A phenylalanine, the second of an adjacent pair in a helix, sat in the middle of the site examined here, flanked by acidic residues. The target was a helix-turn-helix domain protein from Bacilli, possibly a single domain of it, and the binder was a nanobody.

Target sequence: MRNERLISLRNKKGLTQIEAAKQIGISCSMLAMMETGHRTGSYTTLKKVADFYEVSIDDLFDENFFEHQSRRTRENESA

Starting nanobody: QVQLQESGGGLVQPGGSLRLSCAASGTDEPLVILGWYRQAPGKERELVASIAFGGRAKYAESVEGRFTISRDNVKNTLYLQMNSLKPEDTAMYYCRDFAHESWGQGTQVTVSS

All structures and effects on binding were computed predictions, and none was measured. Residues are numbered sequentially along each chain, not by an antibody scheme.

The phenylalanine in question, target F66, initially lay against binder L47, S50 and K58. The nanobody's CDR1 loop covered target Y43, L46, F61 and F65, CDR2 met D58, CDR3 rested on F65 and Q69, and the framework reached T73 and R74. Each round was compared with the reference, the best design up to that point.

## Round 1: A99->K

With A99->K, the target was predicted to be held more weakly. The CDR3 alanine had only grazed target T40 and G41, and the lysine variant could not be placed reliably on the target. A long, charged side chain may fit poorly beside this loop, but the uncertain structure left the cause open.

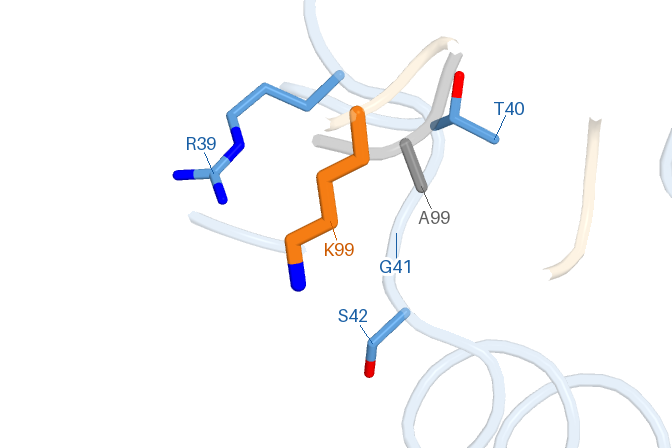
Binder A99->K beside target R39, T40, G41 and S42, with the old side chain in gray, the new one in orange and target residues in blue. Each close-up shows one of several predicted models, with close polar atoms joined by dashes; some don't hold up in repeat predictions, and the text doesn't count them.

## Round 2: A52->F

The A52->F variant was predicted to be better able to bind, and became the reference. In CDR2, alanine had reached only target D58, whereas phenylalanine also met F61, F65 and F66. Binder I33 gained contact with F66, while binder E44 stopped packing against R74. The ring probably filled space beside the target's aromatic cluster that a methyl group had left empty.

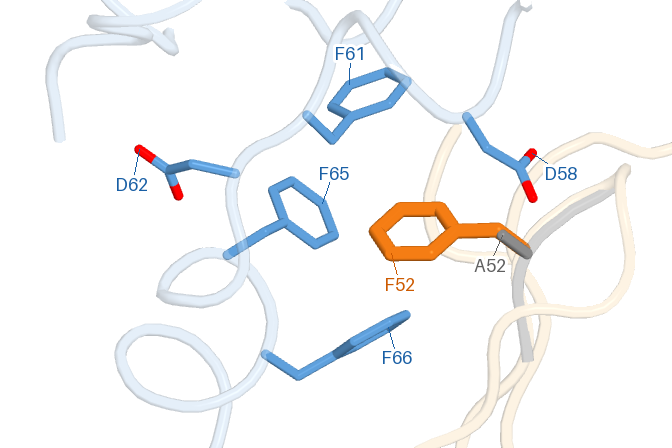
Binder A52->F with target D58, F61, D62, F65 and F66.

## Round 3: I33->L

I33->L helped modelled binding greatly and was carried forward. Both isomers at this CDR1 position lay against target F61, F65 and F66, so their partners did not explain the gain. Nearby, binder Y37 formed a hydrogen bond to target S70, binder L47 left S70, and binder F52 withdrew from F61 and F65. Moving the branch one carbon away from the backbone may have let the side chain settle better among the rings.

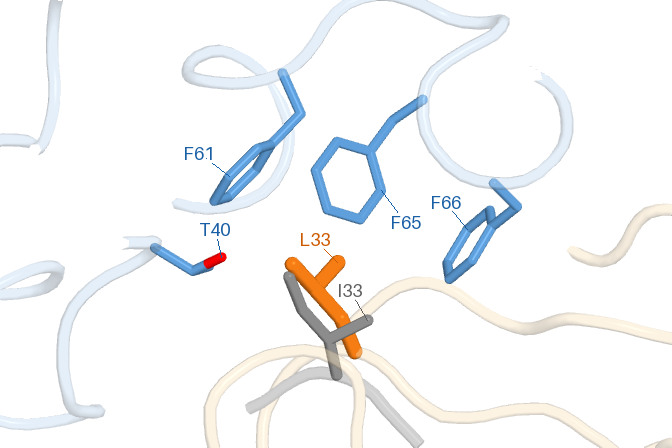
Binder I33->L with target T40, F61, F65 and F66.

## Round 4: E29->P/P30->L

With E29->P/P30->L present, the binder's predicted hold loosened sharply. In CDR1, E29 had leaned on target Y43 and hydrogen-bonded to both the side chain and backbone of T44, whereas proline kept no consistent contact. Leucine at 30 still touched Y43, as proline had. The lost hydrogen bonds were a plausible cause, although the substitutions were not separated.

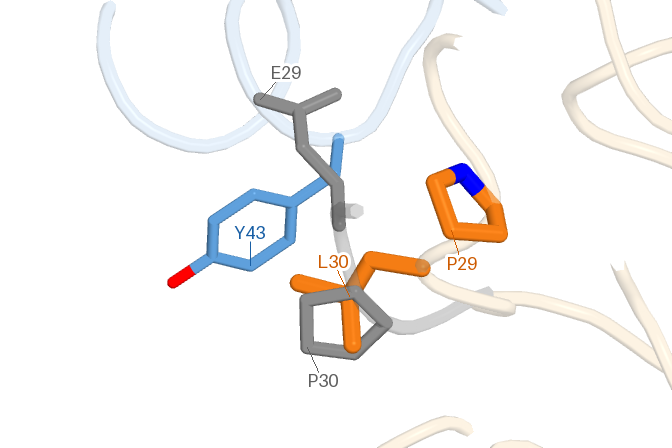
Binder E29->P/P30->L near target Y43, with the old binder superimposed on the new pose.

## Round 5: F52->G

As a result of F52->G, computed affinity fell steeply. The ring had rested on target D58 and F66, but glycine scarcely reached D58, and the nanobody shifted. Binder L33 lost F66, binder Y37 its hydrogen bond to S70, and binder K58 a salt bridge to E67. New backbone hydrogen bonds from binder G55 and R56 to target D58, and contact between binder L47 and Q69, apparently could not replace the missing ring.

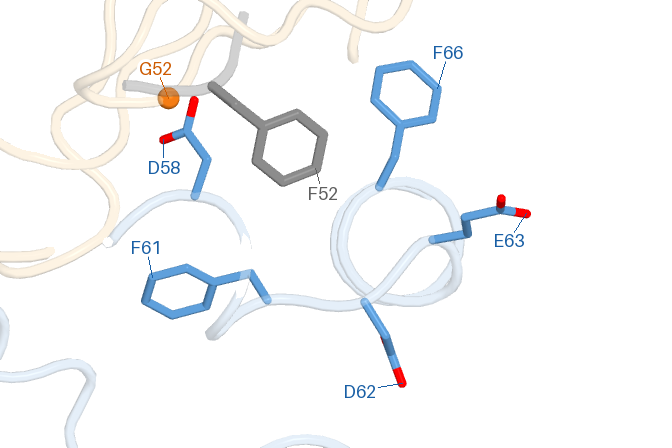
Binder F52->G with target D58, F61, D62, E63 and F66.

## Round 6: P30->M

P30->M was expected to leave the target held about equally tightly, and was not kept. Methionine lay against target Y43 just as proline had. This tolerance suggested, without proving it, that the loss in round 4 came mainly from position 29.

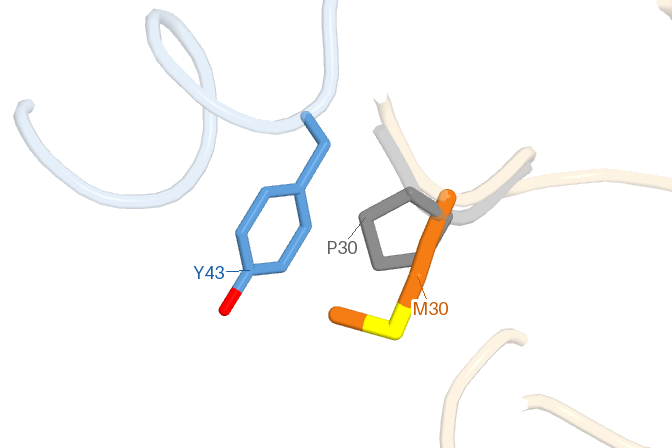
Binder P30->M beside target Y43.

## Round 7: G54->S

The G54->S variant was predicted to bind better and became the reference. Glycine in CDR2 had hydrogen-bonded to target D58 through its backbone. Serine preserved that bond and added another through its hydroxyl, a short donor well suited to a carboxylate. Binder R56 also gained a salt bridge to target E63, which may have contributed.

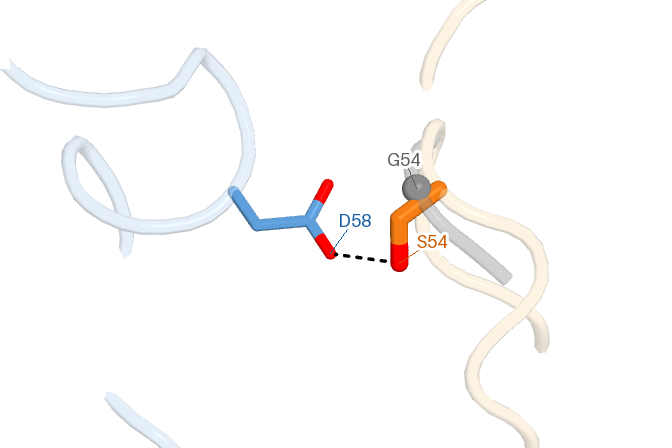
Binder G54->S beside target D58.

## Round 8: L34->M

L34->M neither helped nor hurt modelled binding appreciably, and leucine was retained. Either side chain at this CDR1 position made only glancing contact with target F66, so exchanging one nonpolar residue for another probably changed little at the interface.

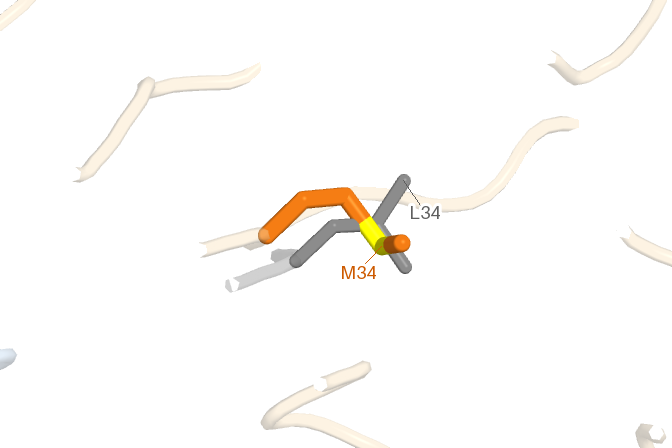
Binder L34->M, with no target residue close enough to be drawn.

## Round 9: V32->L

Once V32->L was introduced, the predicted hold on the target loosened. Both residues at this CDR1 position sat against target Y43 and L46, so the contacts offered no direct explanation. Leucine found no new partner, and its extra length may have crowded a space that valine already filled.

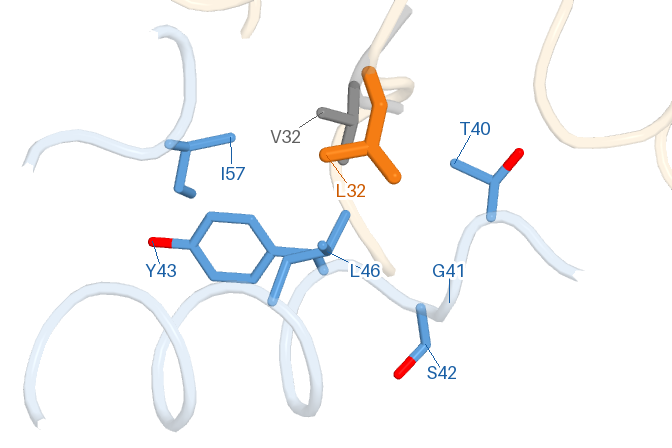
Binder V32->L with target T40, G41, S42, Y43, L46 and I57.

## Round 10: R96->Y/A99->N

Computed affinity increased with R96->Y/A99->N, and both CDR3 substitutions entered the reference. Arginine at 96 had brushed target Q69 and T73, and tyrosine brushed only T73. At 99, alanine by now rested on target T40; asparagine kept that contact and added a hydrogen bond to the backbone of G41. A compact amide may suit this loop better than the lysine of round 1, but neither substitution was tested alone, so the credit could not be divided.

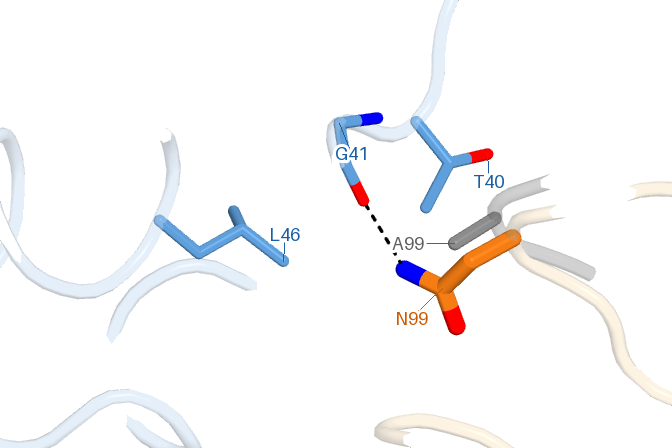
Binder A99->N with target T40, G41 and L46.

## Round 11: F52->L

With F52->L, the target was predicted to be held far more weakly. Leucine still touched target D58 and F66, yet the salt bridges from binder R56 to E63 and from binder K58 to E63 and E67 disappeared. The flat ring may have positioned CDR2 against this acidic patch in a way that leucine could not.

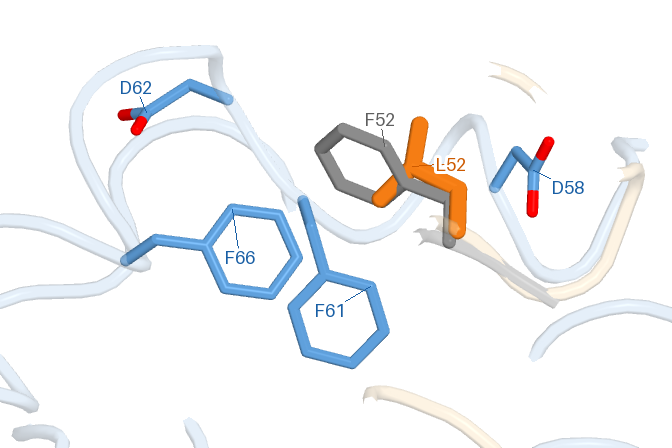
Binder F52->L with target D58, F61, D62 and F66.

## Round 12: F52->M

The F52->M variant was expected to be less able to bind. Methionine also retained target D58 and F66 while the same CDR2 salt bridges were lost, although binder E101 gained one to target R72. The predicted penalty was smaller than with leucine, perhaps because a long, flexible chain imitated the ring's reach more closely.

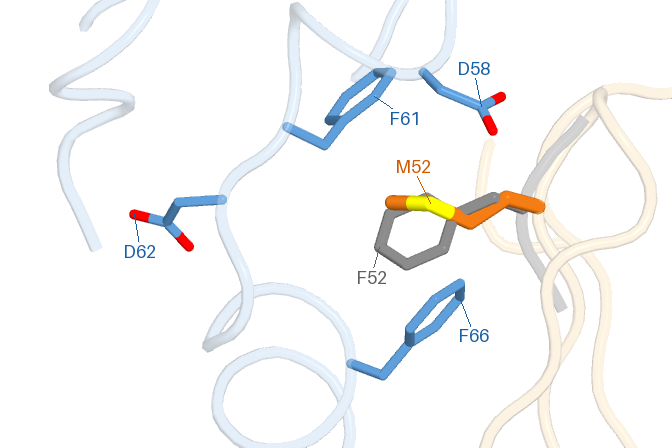
Binder F52->M with target D58, F61, D62 and F66.

## Round 13: K58->Y

K58->Y hurt modelled binding. The CDR2 lysine had formed salt bridges with target E63 and E67 and a hydrogen bond to the E63 backbone. Tyrosine exchanged these for contact with F66, and binder R56 lost its pairing with E63 too. Positive charge thus appeared more useful here than another ring.

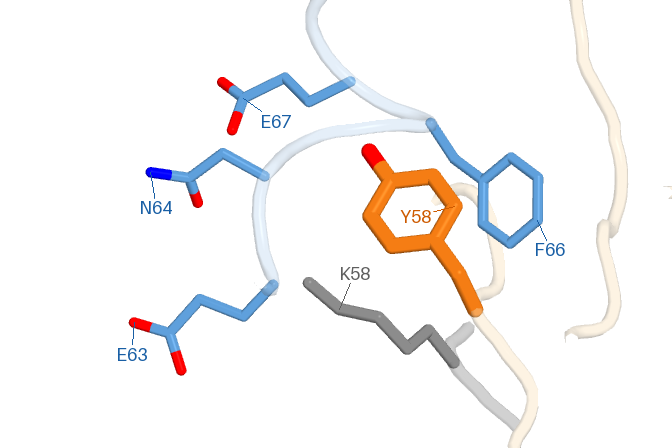
Binder K58->Y with target E63, N64, F66 and E67.

## Round 14: F98->N

In the presence of F98->N, the binder's predicted hold loosened greatly. The CDR3 phenylalanine had covered target F65, F66 and Q69, whereas asparagine only hydrogen-bonded to T40. That bond and a salt bridge from binder E101 to target R72 were presumably poor compensation for uncovering the aromatic surface.

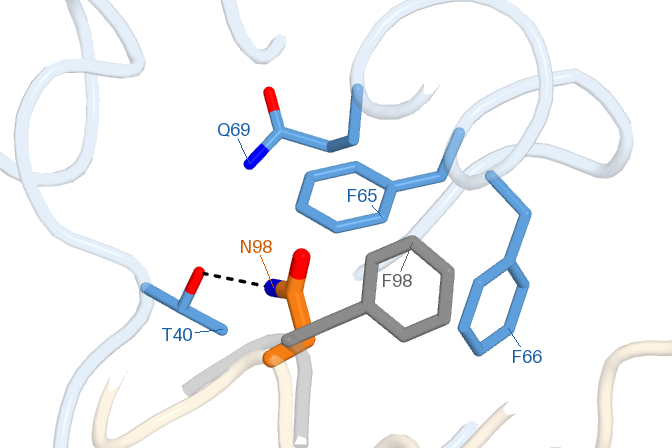
Binder F98->N with target T40, F65, F66 and Q69.

## Round 15: F52->I

F52->I produced a large decrease in computed affinity. Isoleucine kept target D58 but traded F66 for F61 and F65. Binder L33 and S50 also lost F66, and binder E44 lost its salt bridge to R74, while binder V32 gained F61 and binder Y37 engaged T73. Together with the other replacements, this suggested that position 52 needed the size and shape of a ring, beyond mere hydrophobicity.

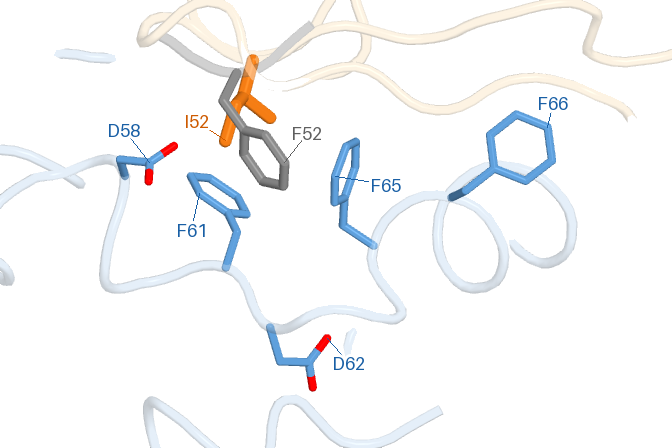
Binder F52->I with target D58, F61, D62, F65 and F66.

## Round 16: S50->Q/Y96->G

Under S50->Q/Y96->G, the target was expected to be held much more weakly. Glutamine in CDR2 touched target F66 as serine had, glycine in CDR3 gave up tyrosine's faint contact with T73, and binder K58 lost its salt bridge to E67. Crowding at 50 or added flexibility at 96 could have been responsible, but the paired change did not distinguish them.

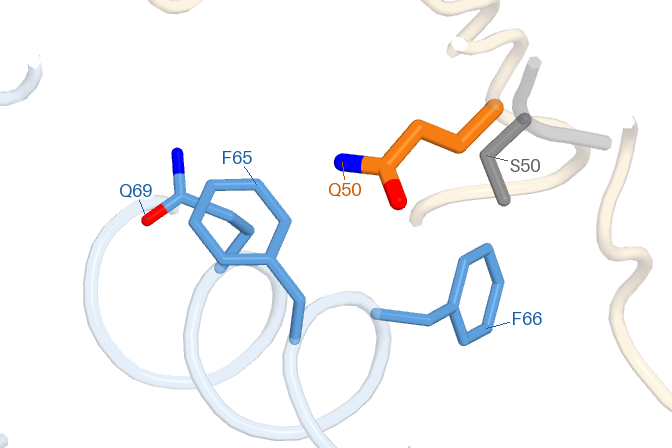
Binder S50->Q with target F65, F66 and Q69.

## Round 17: R56->K

The R56->K variant was predicted to be about as able to bind, and arginine stayed. Lysine preserved the CDR2 salt bridge to target E63, suggesting that either cation served. Binder E101 again paired with target R72, without evident benefit.

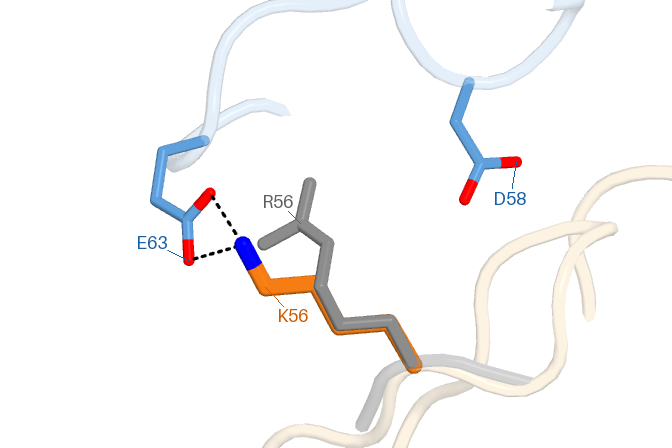
Binder R56->K with target D58 and E63.

## Round 18: L33->Q

L33->Q severely hurt modelled binding. Leucine had spanned target F61, F65 and F66, but glutamine touched only F66. Binder L47 and S50 lost F66 as well, and binder F53 lost I57. A polar amide probably fitted badly among the rings, disturbing the neighboring packing.

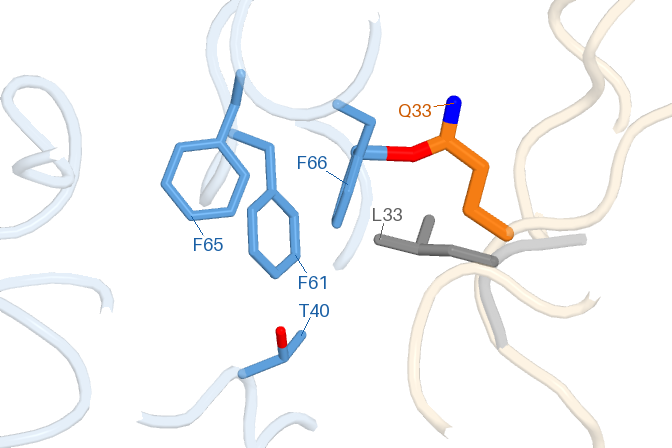
Binder L33->Q with target T40, F61, F65 and F66.

## The final design and the target's preferences

The best design was the reference from round 10, carrying I33->L/A52->F/G54->S/R96->Y/A99->N. It was predicted to bind far better than the starting nanobody, and its interface was modelled with confidence.

Final nanobody: QVQLQESGGGLVQPGGSLRLSCAASGTDEPLVLLGWYRQAPGKERELVASIFFSGRAKYAESVEGRFTISRDNVKNTLYLQMNSLKPEDTAMYYCYDFNHESWGQGTQVTVSS

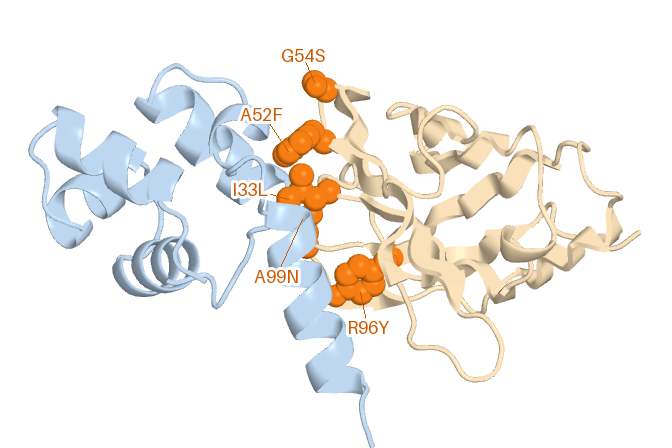
The whole final complex, with the target in pale blue, the binder in pale orange and side chains that differ from the start as orange spheres.

Above all, the predictions favored well-fitted nonpolar cover for target F61, F65 and F66, supplied by leucine at binder position 33 and phenylalanine at 52 and 98. On target Y43 and L46, they preferred valine to leucine at binder position 32, while position 30 accepted proline or methionine.

Around this core, they favored complementary polar groups: serine at binder position 54 for target D58, lysine at 58 for E63 and E67, and either arginine or lysine at 56 for E63. Glutamate at binder position 29, facing target T44, and the pair of Y96 and N99 were also favored, although the evidence came from combined substitutions.

The predictions argued against polar amides at binder positions 33 and 98, small or aliphatic residues at 52, loss of the charge at 58 and lysine at 99, as well as the pairs E29->P/P30->L and S50->Q/Y96->G.